Substitutions in an antibody Fv against a cold-shock protein

The target is a cold-shock protein from Pandoraea sputorum: MPRGTVKSFDKVKGFGYITPEGGDSAAQGIYVNASAIAPPSPEPRELTEGQTVFYQIVKDPRGHVQAAYVRVVESV

The starting Fv, numbered sequentially along each chain, is: VH: EVQLVESGGGLVQPGRSLRLSCTTSGFTFSDDSMSWFRQAPGKGLEWVGFISTKEYGGTAEYAAFVKGRFTISRDDSRSIAYLQMTSLKPEDTAVYYCSRYDPPQPEKEYWGQGTLVTVSS VL: DILMTQTPLSLSVTPGQPASISCKSSQSLLREFLPTKLYWYLQKPGQSPQLLIYEVSKRASGVPERFSGSGSGTDFTLKIRRVEAEDVGVYYCMQALEAPITFGQGTKVEIK

A model of the two together, with the target as the first chain:
Amino acid sequence: MPRGTVKSFDKVKGFGYITPEGGDSAAQGIYVNASAIAPPSPEPRELTEGQTVFYQIVKDPRGHVQAAYVRVVESV
Amino acid sequence: EVQLVESGGGLVQPGRSLRLSCTTSGFTFSDDSMSWFRQAPGKGLEWVGFISTKEYGGTAEYAAFVKGRFTISRDDSRSIAYLQMTSLKPEDTAVYYCSRYDPPQPEKEYWGQGTLVTVSS
Amino acid sequence: DILMTQTPLSLSVTPGQPASISCKSSQSLLREFLPTKLYWYLQKPGQSPQLLIYEVSKRASGVPERFSGSGSGTDFTLKIRRVEAEDVGVYYCMQALEAPITFGQGTKVEIK
């Protein structure tokens, strides 16, 4: 199960990016929409820069890759 | 300013070939997948296909009516997407549009103004 | 293939009155933990299509608040609260859940 770090998340627009584990933090990262955040999650669904997450990769029919089934991992 | 400009349309005889170009500017072309759509005169919109970025294989997918007659390609150094059409039929007569979809800004989508292809004797 | 069916195919609306357009998909567009890939476009006379609504109900950049989208599963609706002269054109719904990407037939909106 892929793991990554939230690079950014725009809480108003409801999307952001995940840097894959071992990935280049200067790269754009993997698109994540708020609707991809798996419950249980209080409303609103959102992420915060620096959070560690597990996710799945889904390719849309326009050929773009995005994160799905995103779960925040609690850290120490 | 983001711009997409289709060119290369015109009148061609059935059975002939034509290459359309989508010249782009104002964004990092190599980061985006590009789609082609068409619209026959007085008719609705129809998807032709798309091409992914090199990062995701540089692969193309096509609508069934293409049946190996059309090829989508891209030149990232020149920021141009292409639609190569062969074995053209009268039913391919349409305005052809290129389009980009930007997942980081899902509220924005850009279409060119279109180029008309007329396939007639 | 997912067939998209729009009704009505044409509307004639008095300025300032509401308009409503229905779009039905032949299969559910709902997918767990994914946004529903249902979009609305307006093609004004002589222009290329422009995005109005993405992901069922979200307005694209610069789209007036009088436009709203709703629905789920197979049934979707675009509403214009008060139609203005600039809203004339053909409206299309589109699904981008599965290839091939498919559009509804279009709904022509005119001012009477």

All structures and binding outcomes described here are computed predictions, not measurements.

The first variant changes P to L at heavy-chain position 103 and E to M at light-chain position 98. The proline rests against target Y31 and H64, while the glutamate only grazes target P61. The resulting complex is predicted to be tighter, and this variant becomes the working design. Both new residues keep the same partners, although heavy-chain S33, P104 and P106 lose their packing against target H64, Y17 and F15, respectively. Leucine may cover the aromatic rings better, but this comparison cannot separate the two substitutions.

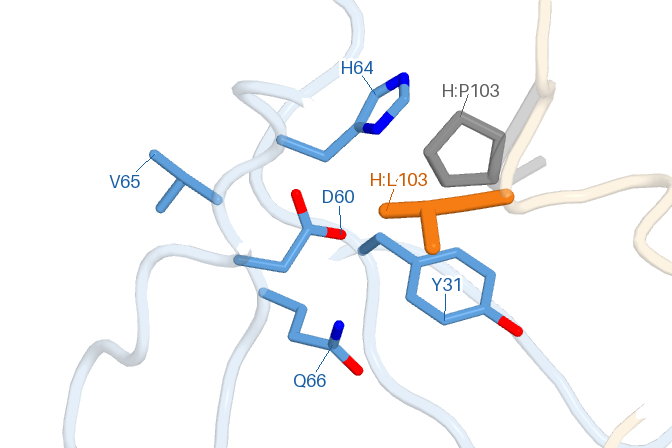
P to L at heavy-chain position 103, with the old side chain gray, the new one orange and target residues, including Y31 and H64, blue. These views use one predicted model apiece and draw its polar contacts as dashes; the text follows the consensus of the predictions, so the two can differ.

Heavy-chain P104 now lies against target F15 and Y31. Once P to A at position 104 is made, the binder is expected to grip the target more tightly, and the alanine is carried forward. It retains only the contact with F15, so the gain may come from relieving crowding or freeing the CDR-H3 backbone from proline's constraint.

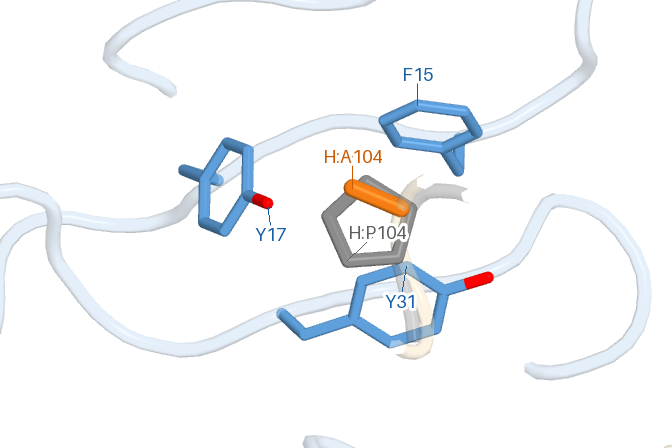
P to A at heavy-chain position 104, beside target F15, Y17 and Y31.

The next variant combines two light-chain substitutions, L to S at position 34 and Y to D at position 39. The leucine brushes target S35 and Q66, and the tyrosine brushes target R62. With both substitutions in place, predicted binding stays level, and neither is kept. The serine just reaches target S35, which light-chain P35 now also contacts, and the aspartate forms a salt bridge with target R62. The cost of desolvating the charges may cancel their attraction.

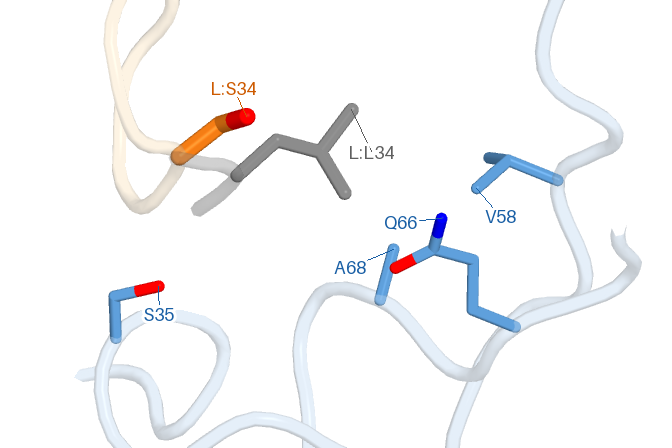
L to S at light-chain position 34, near target S35, V58 and Q66.

A to H at heavy-chain position 104 is paired with I to L at light-chain position 101, replacing residues that contact target F15 and P61, respectively. The calculations indicate that the pair disfavors complex formation, and it is dropped. Leucine still meets target P61, while histidine lies against target F15, Y17 and Y31 and hydrogen-bonds to Y17. Nearby contacts rearrange, however, and heavy-chain Y101 loses its backbone hydrogen bond to target H64, suggesting that the new side chains fit at their neighbors' expense.

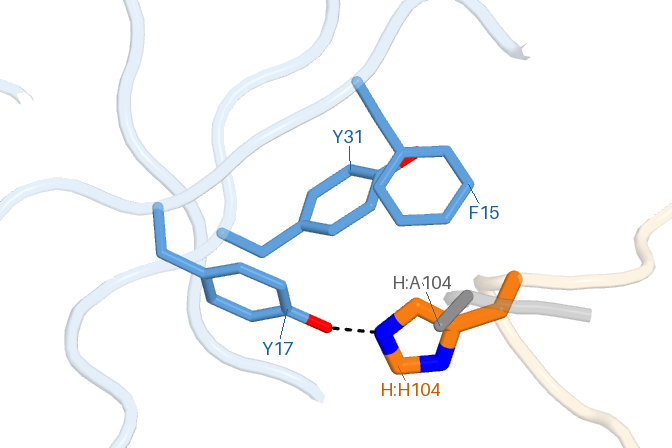
A to H at heavy-chain position 104, with target F15, Y17 and Y31.

Heavy-chain Y101, besides making that backbone bond, leans on target R62 and H64. Were the binder to take on Y to D at position 101, the predicted result would be little change in binding, so tyrosine stays. Aspartate preserves these contacts and adds a salt bridge to R62 and a hydrogen bond to H64, perhaps just repaying the loss of the aromatic ring.

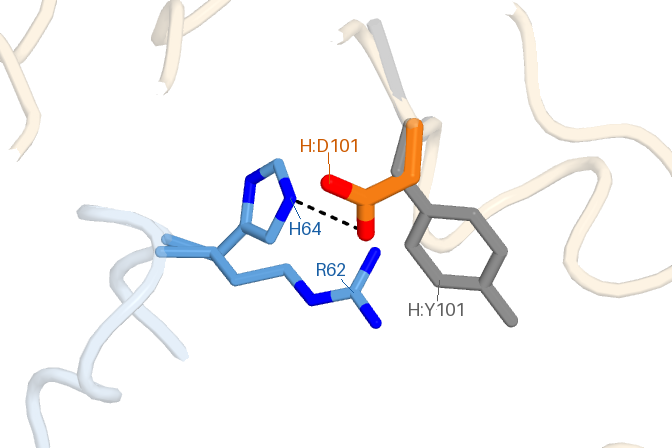
Y to D at heavy-chain position 101, beside target R62 and H64.

Light-chain E32 and L97 make marginal contact with target S35 and P61, respectively. Following E to R at position 32 and L to I at position 97, the modelled complex is about equally stable, and the working design is unchanged. Arginine finds no consistent partner and isoleucine remains marginal, which suggests peripheral positions. A new salt bridge between light-chain K37 and target D60 brings no evident benefit.

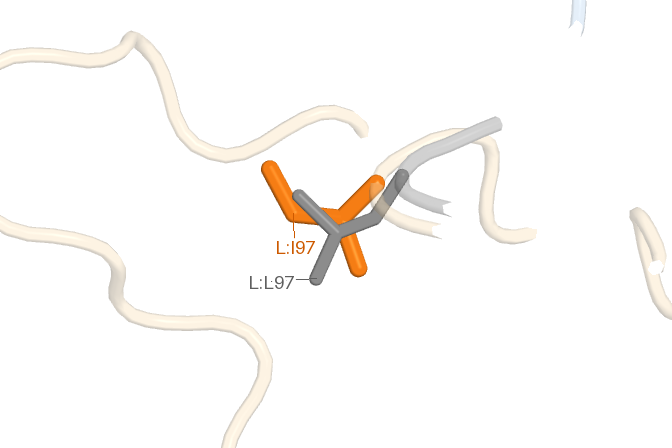
L to I at light-chain position 97, with no target residue near enough to be drawn.

L to P at heavy-chain position 103 restores the starting residue where leucine meets target Y31 and H64. The resulting complex is predicted to be looser, so leucine is kept. Proline has the same partners and adds a backbone hydrogen bond to Y31. Heavy-chain S33 and S52 also gain contacts, but light-chain Y41 loses its hydrogen bond to target R62. This isolated reversal suggests that leucine contributes to the first variant's gain, perhaps through better packing.

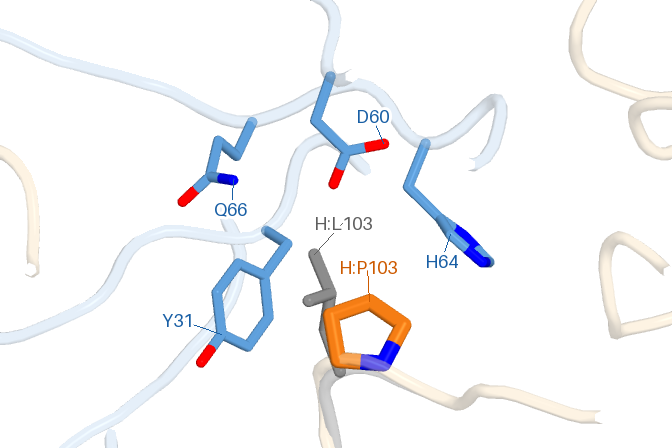
L to P at heavy-chain position 103, beside target Y31, H64 and Q66.

Light-chain F33 covers target A36, A38, P39 and Y69. Once F to W at position 33 is made, the binder is expected to grip about as tightly as the working design, which keeps phenylalanine. Tryptophan contacts only P39 and Y69, and its broader ring may make up for leaving the alanines.

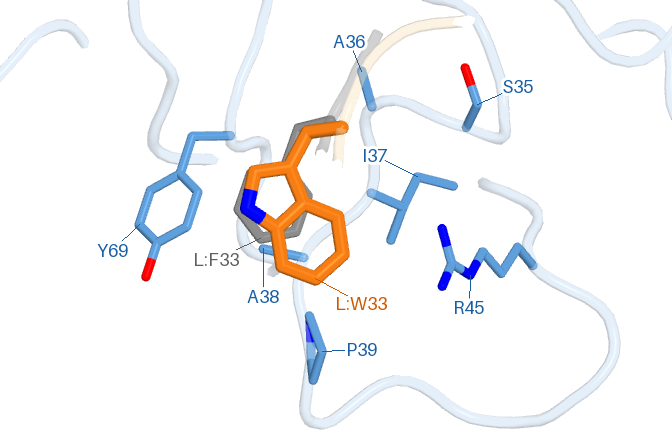
F to W at light-chain position 33, among target A36, A38, P39 and Y69.

Heavy-chain A104 sits against target F15. With A to M at position 104 in place, predicted binding falls, and alanine is retained. Methionine reaches no additional partner despite its length. Together with the proline and histidine results, this suggests that a small side chain suits the site.

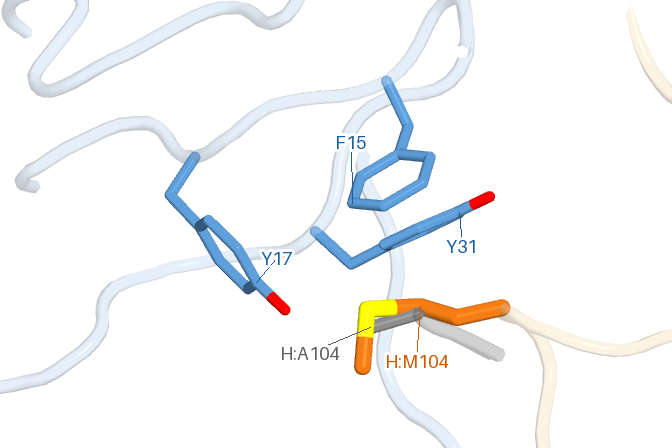
A to M at heavy-chain position 104, near target F15, Y17 and Y31.

Another variant takes Y to W at heavy-chain position 101, which contacts target R62 and H64, and L to Y at light-chain position 34, which grazes target S35 and Q66. The calculations indicate that the pair is neutral toward complex formation, and it is set aside. Tryptophan reproduces the old contacts, including the backbone hydrogen bond, which needs no particular side chain. The new tyrosine settles against target V58 and Q66, and light-chain R31 also reaches V58, but this extra surface apparently adds little.

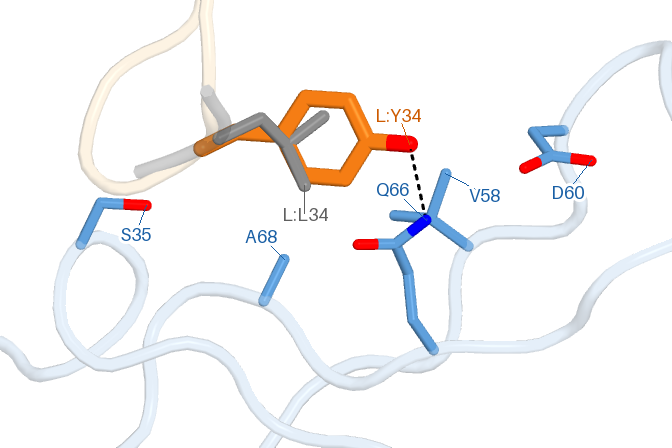
L to Y at light-chain position 34, near target S35, V58 and Q66.

E to K at heavy-chain position 55 accompanies L to I at light-chain position 34. The glutamate skims target A27, and the leucine target S35 and Q66. Were the binder to take on both, computed binding would hold steady, so neither is adopted. Lysine has no lasting contact and isoleucine only skims target S35, against which light-chain P35 now rests. Both substituted positions probably contribute little.

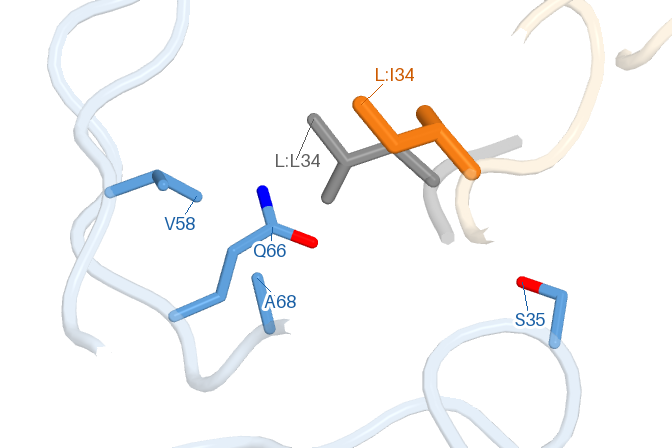
L to I at light-chain position 34, with target S35, V58 and Q66.

Heavy-chain F50, in CDR-H2, lies along target P61, R62 and G63. Following F to Y at position 50, the modelled complex is about as stable as before, so phenylalanine remains. Tyrosine keeps those partners and extends to target K59, suggesting that the shared ring does most of the work.

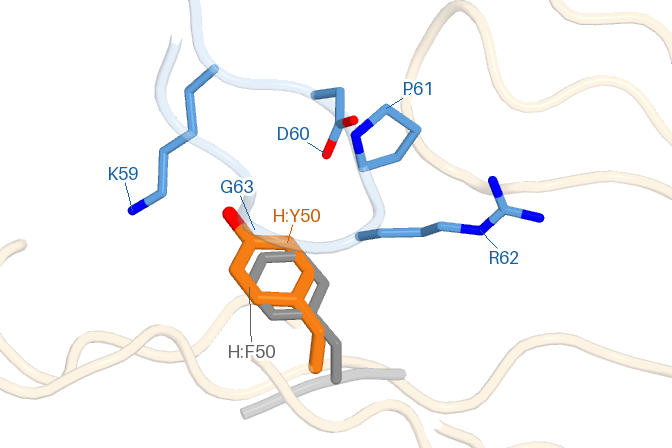
F to Y at heavy-chain position 50, beside target K59, P61, R62 and G63.

Light-chain Y39 lies just within reach of target R62. The complex bearing Y to Q at position 39 is predicted to be looser, and the substitution is discarded. Glutamine likewise only grazes R62, while heavy-chain S33 gains a hydrogen bond to that residue's backbone. These contacts do not explain the loss. Tyrosine may offer structural support, for which the earlier aspartate variant could have compensated with its salt bridge.

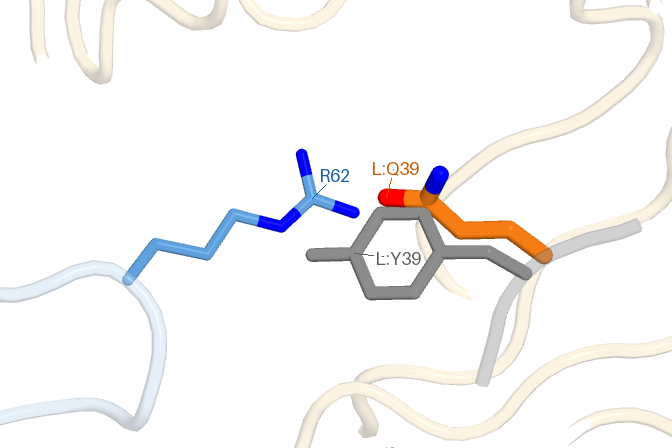
Y to Q at light-chain position 39, near target R62.

E to L at heavy-chain position 109 is combined with F to N at light-chain position 33. The glutamate forms a salt bridge with target R62, and the phenylalanine covers target A36, A38, P39 and Y69. Once both substitutions are made, the binder is expected to hold the target far more loosely, and the working design stands. The variant cannot be placed reliably on the target, so its contacts are unknown. Losing both a charge pair and a hydrophobic anchor is a plausible cause, though their shares cannot be separated.

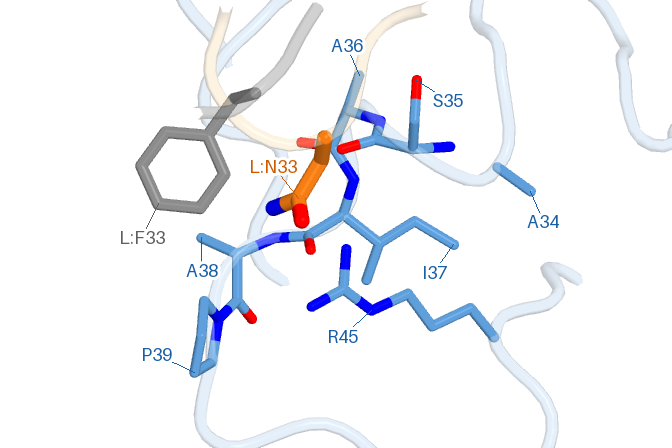
F to N at light-chain position 33, laid onto the earlier design's pose beside target A36, A38 and P39.

Heavy-chain L103 rests on target Y31 and H64. With L to N at position 103 in place, predicted binding falls, and leucine stays. Asparagine is similar in size and meets the same residues, which points to leucine's nonpolar surface as the useful feature.

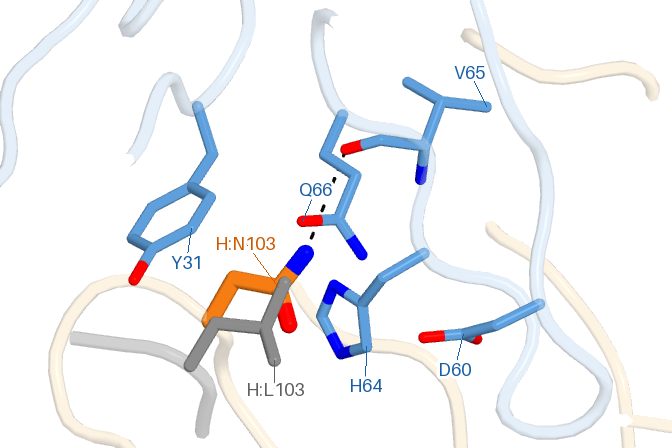
L to N at heavy-chain position 103, with target Y31, H64 and Q66.

Light-chain P35, in CDR-L1, contacts target N33. The calculations indicate that P to L at position 35 favors complex formation, and the substitution joins the working design. Leucine lies against target S35 instead. The exchange of partners does not itself explain the gain, but a longer side chain on a freer backbone may fit this helical stretch of the target better.

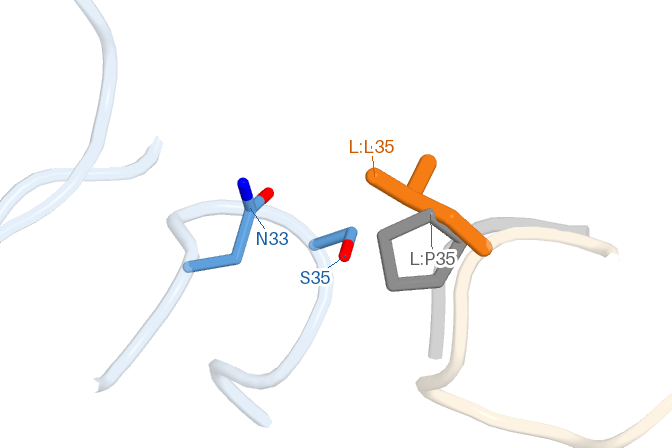
P to L at light-chain position 35, beside target N33 and S35.

The best design carries heavy-chain L103 and A104 with light-chain L35 and M98. It is predicted to bind far better than the starting Fv, with moderate confidence in the modelled interface. Its sequence is: VH: EVQLVESGGGLVQPGRSLRLSCTTSGFTFSDDSMSWFRQAPGKGLEWVGFISTKEYGGTAEYAAFVKGRFTISRDDSRSIAYLQMTSLKPEDTAVYYCSRYDLAQPEKEYWGQGTLVTVSS VL: DILMTQTPLSLSVTPGQPASISCKSSQSLLREFLLTKLYWYLQKPGQSPQLLIYEVSKRASGVPERFSGSGSGTDFTLKIRRVEAEDVGVYYCMQALMAPITFGQGTKVEIK

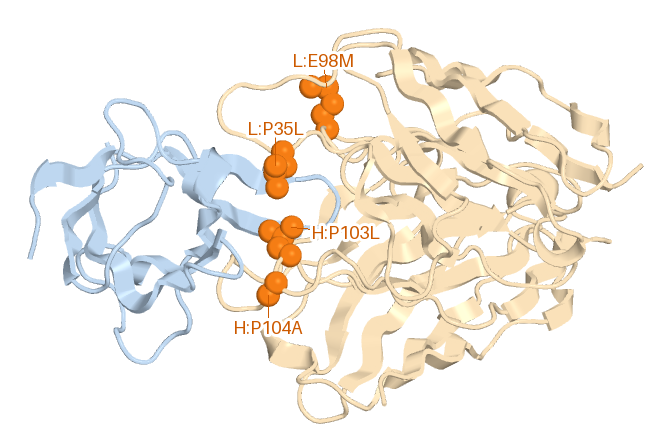
The final complex, with the target pale blue, the binder pale orange and the side chains that differ from the start as orange spheres.

The predictions favor a binder that surrounds target P61 through H64, with an aromatic ring at heavy-chain position 50, a nonpolar residue at light-chain position 101 and a backbone hydrogen bond from heavy-chain position 101, where Y, W and D are all tolerated. Heavy-chain E109 and light-chain Y41 supply polar partners for target R62. Against target Y31, H64 and F15, the preference is for hydrophobic leucine at heavy-chain position 103 and small alanine at 104. The target surface from S35 to P39 is best matched by an aromatic residue at light-chain position 33 and leucine at 35, while added peripheral contacts and salt bridges offer little. The predictions argue against proline or asparagine at heavy-chain position 103, bulk at heavy-chain position 104, glutamine at light-chain position 39 and, above all, removing heavy-chain E109 and light-chain F33 together.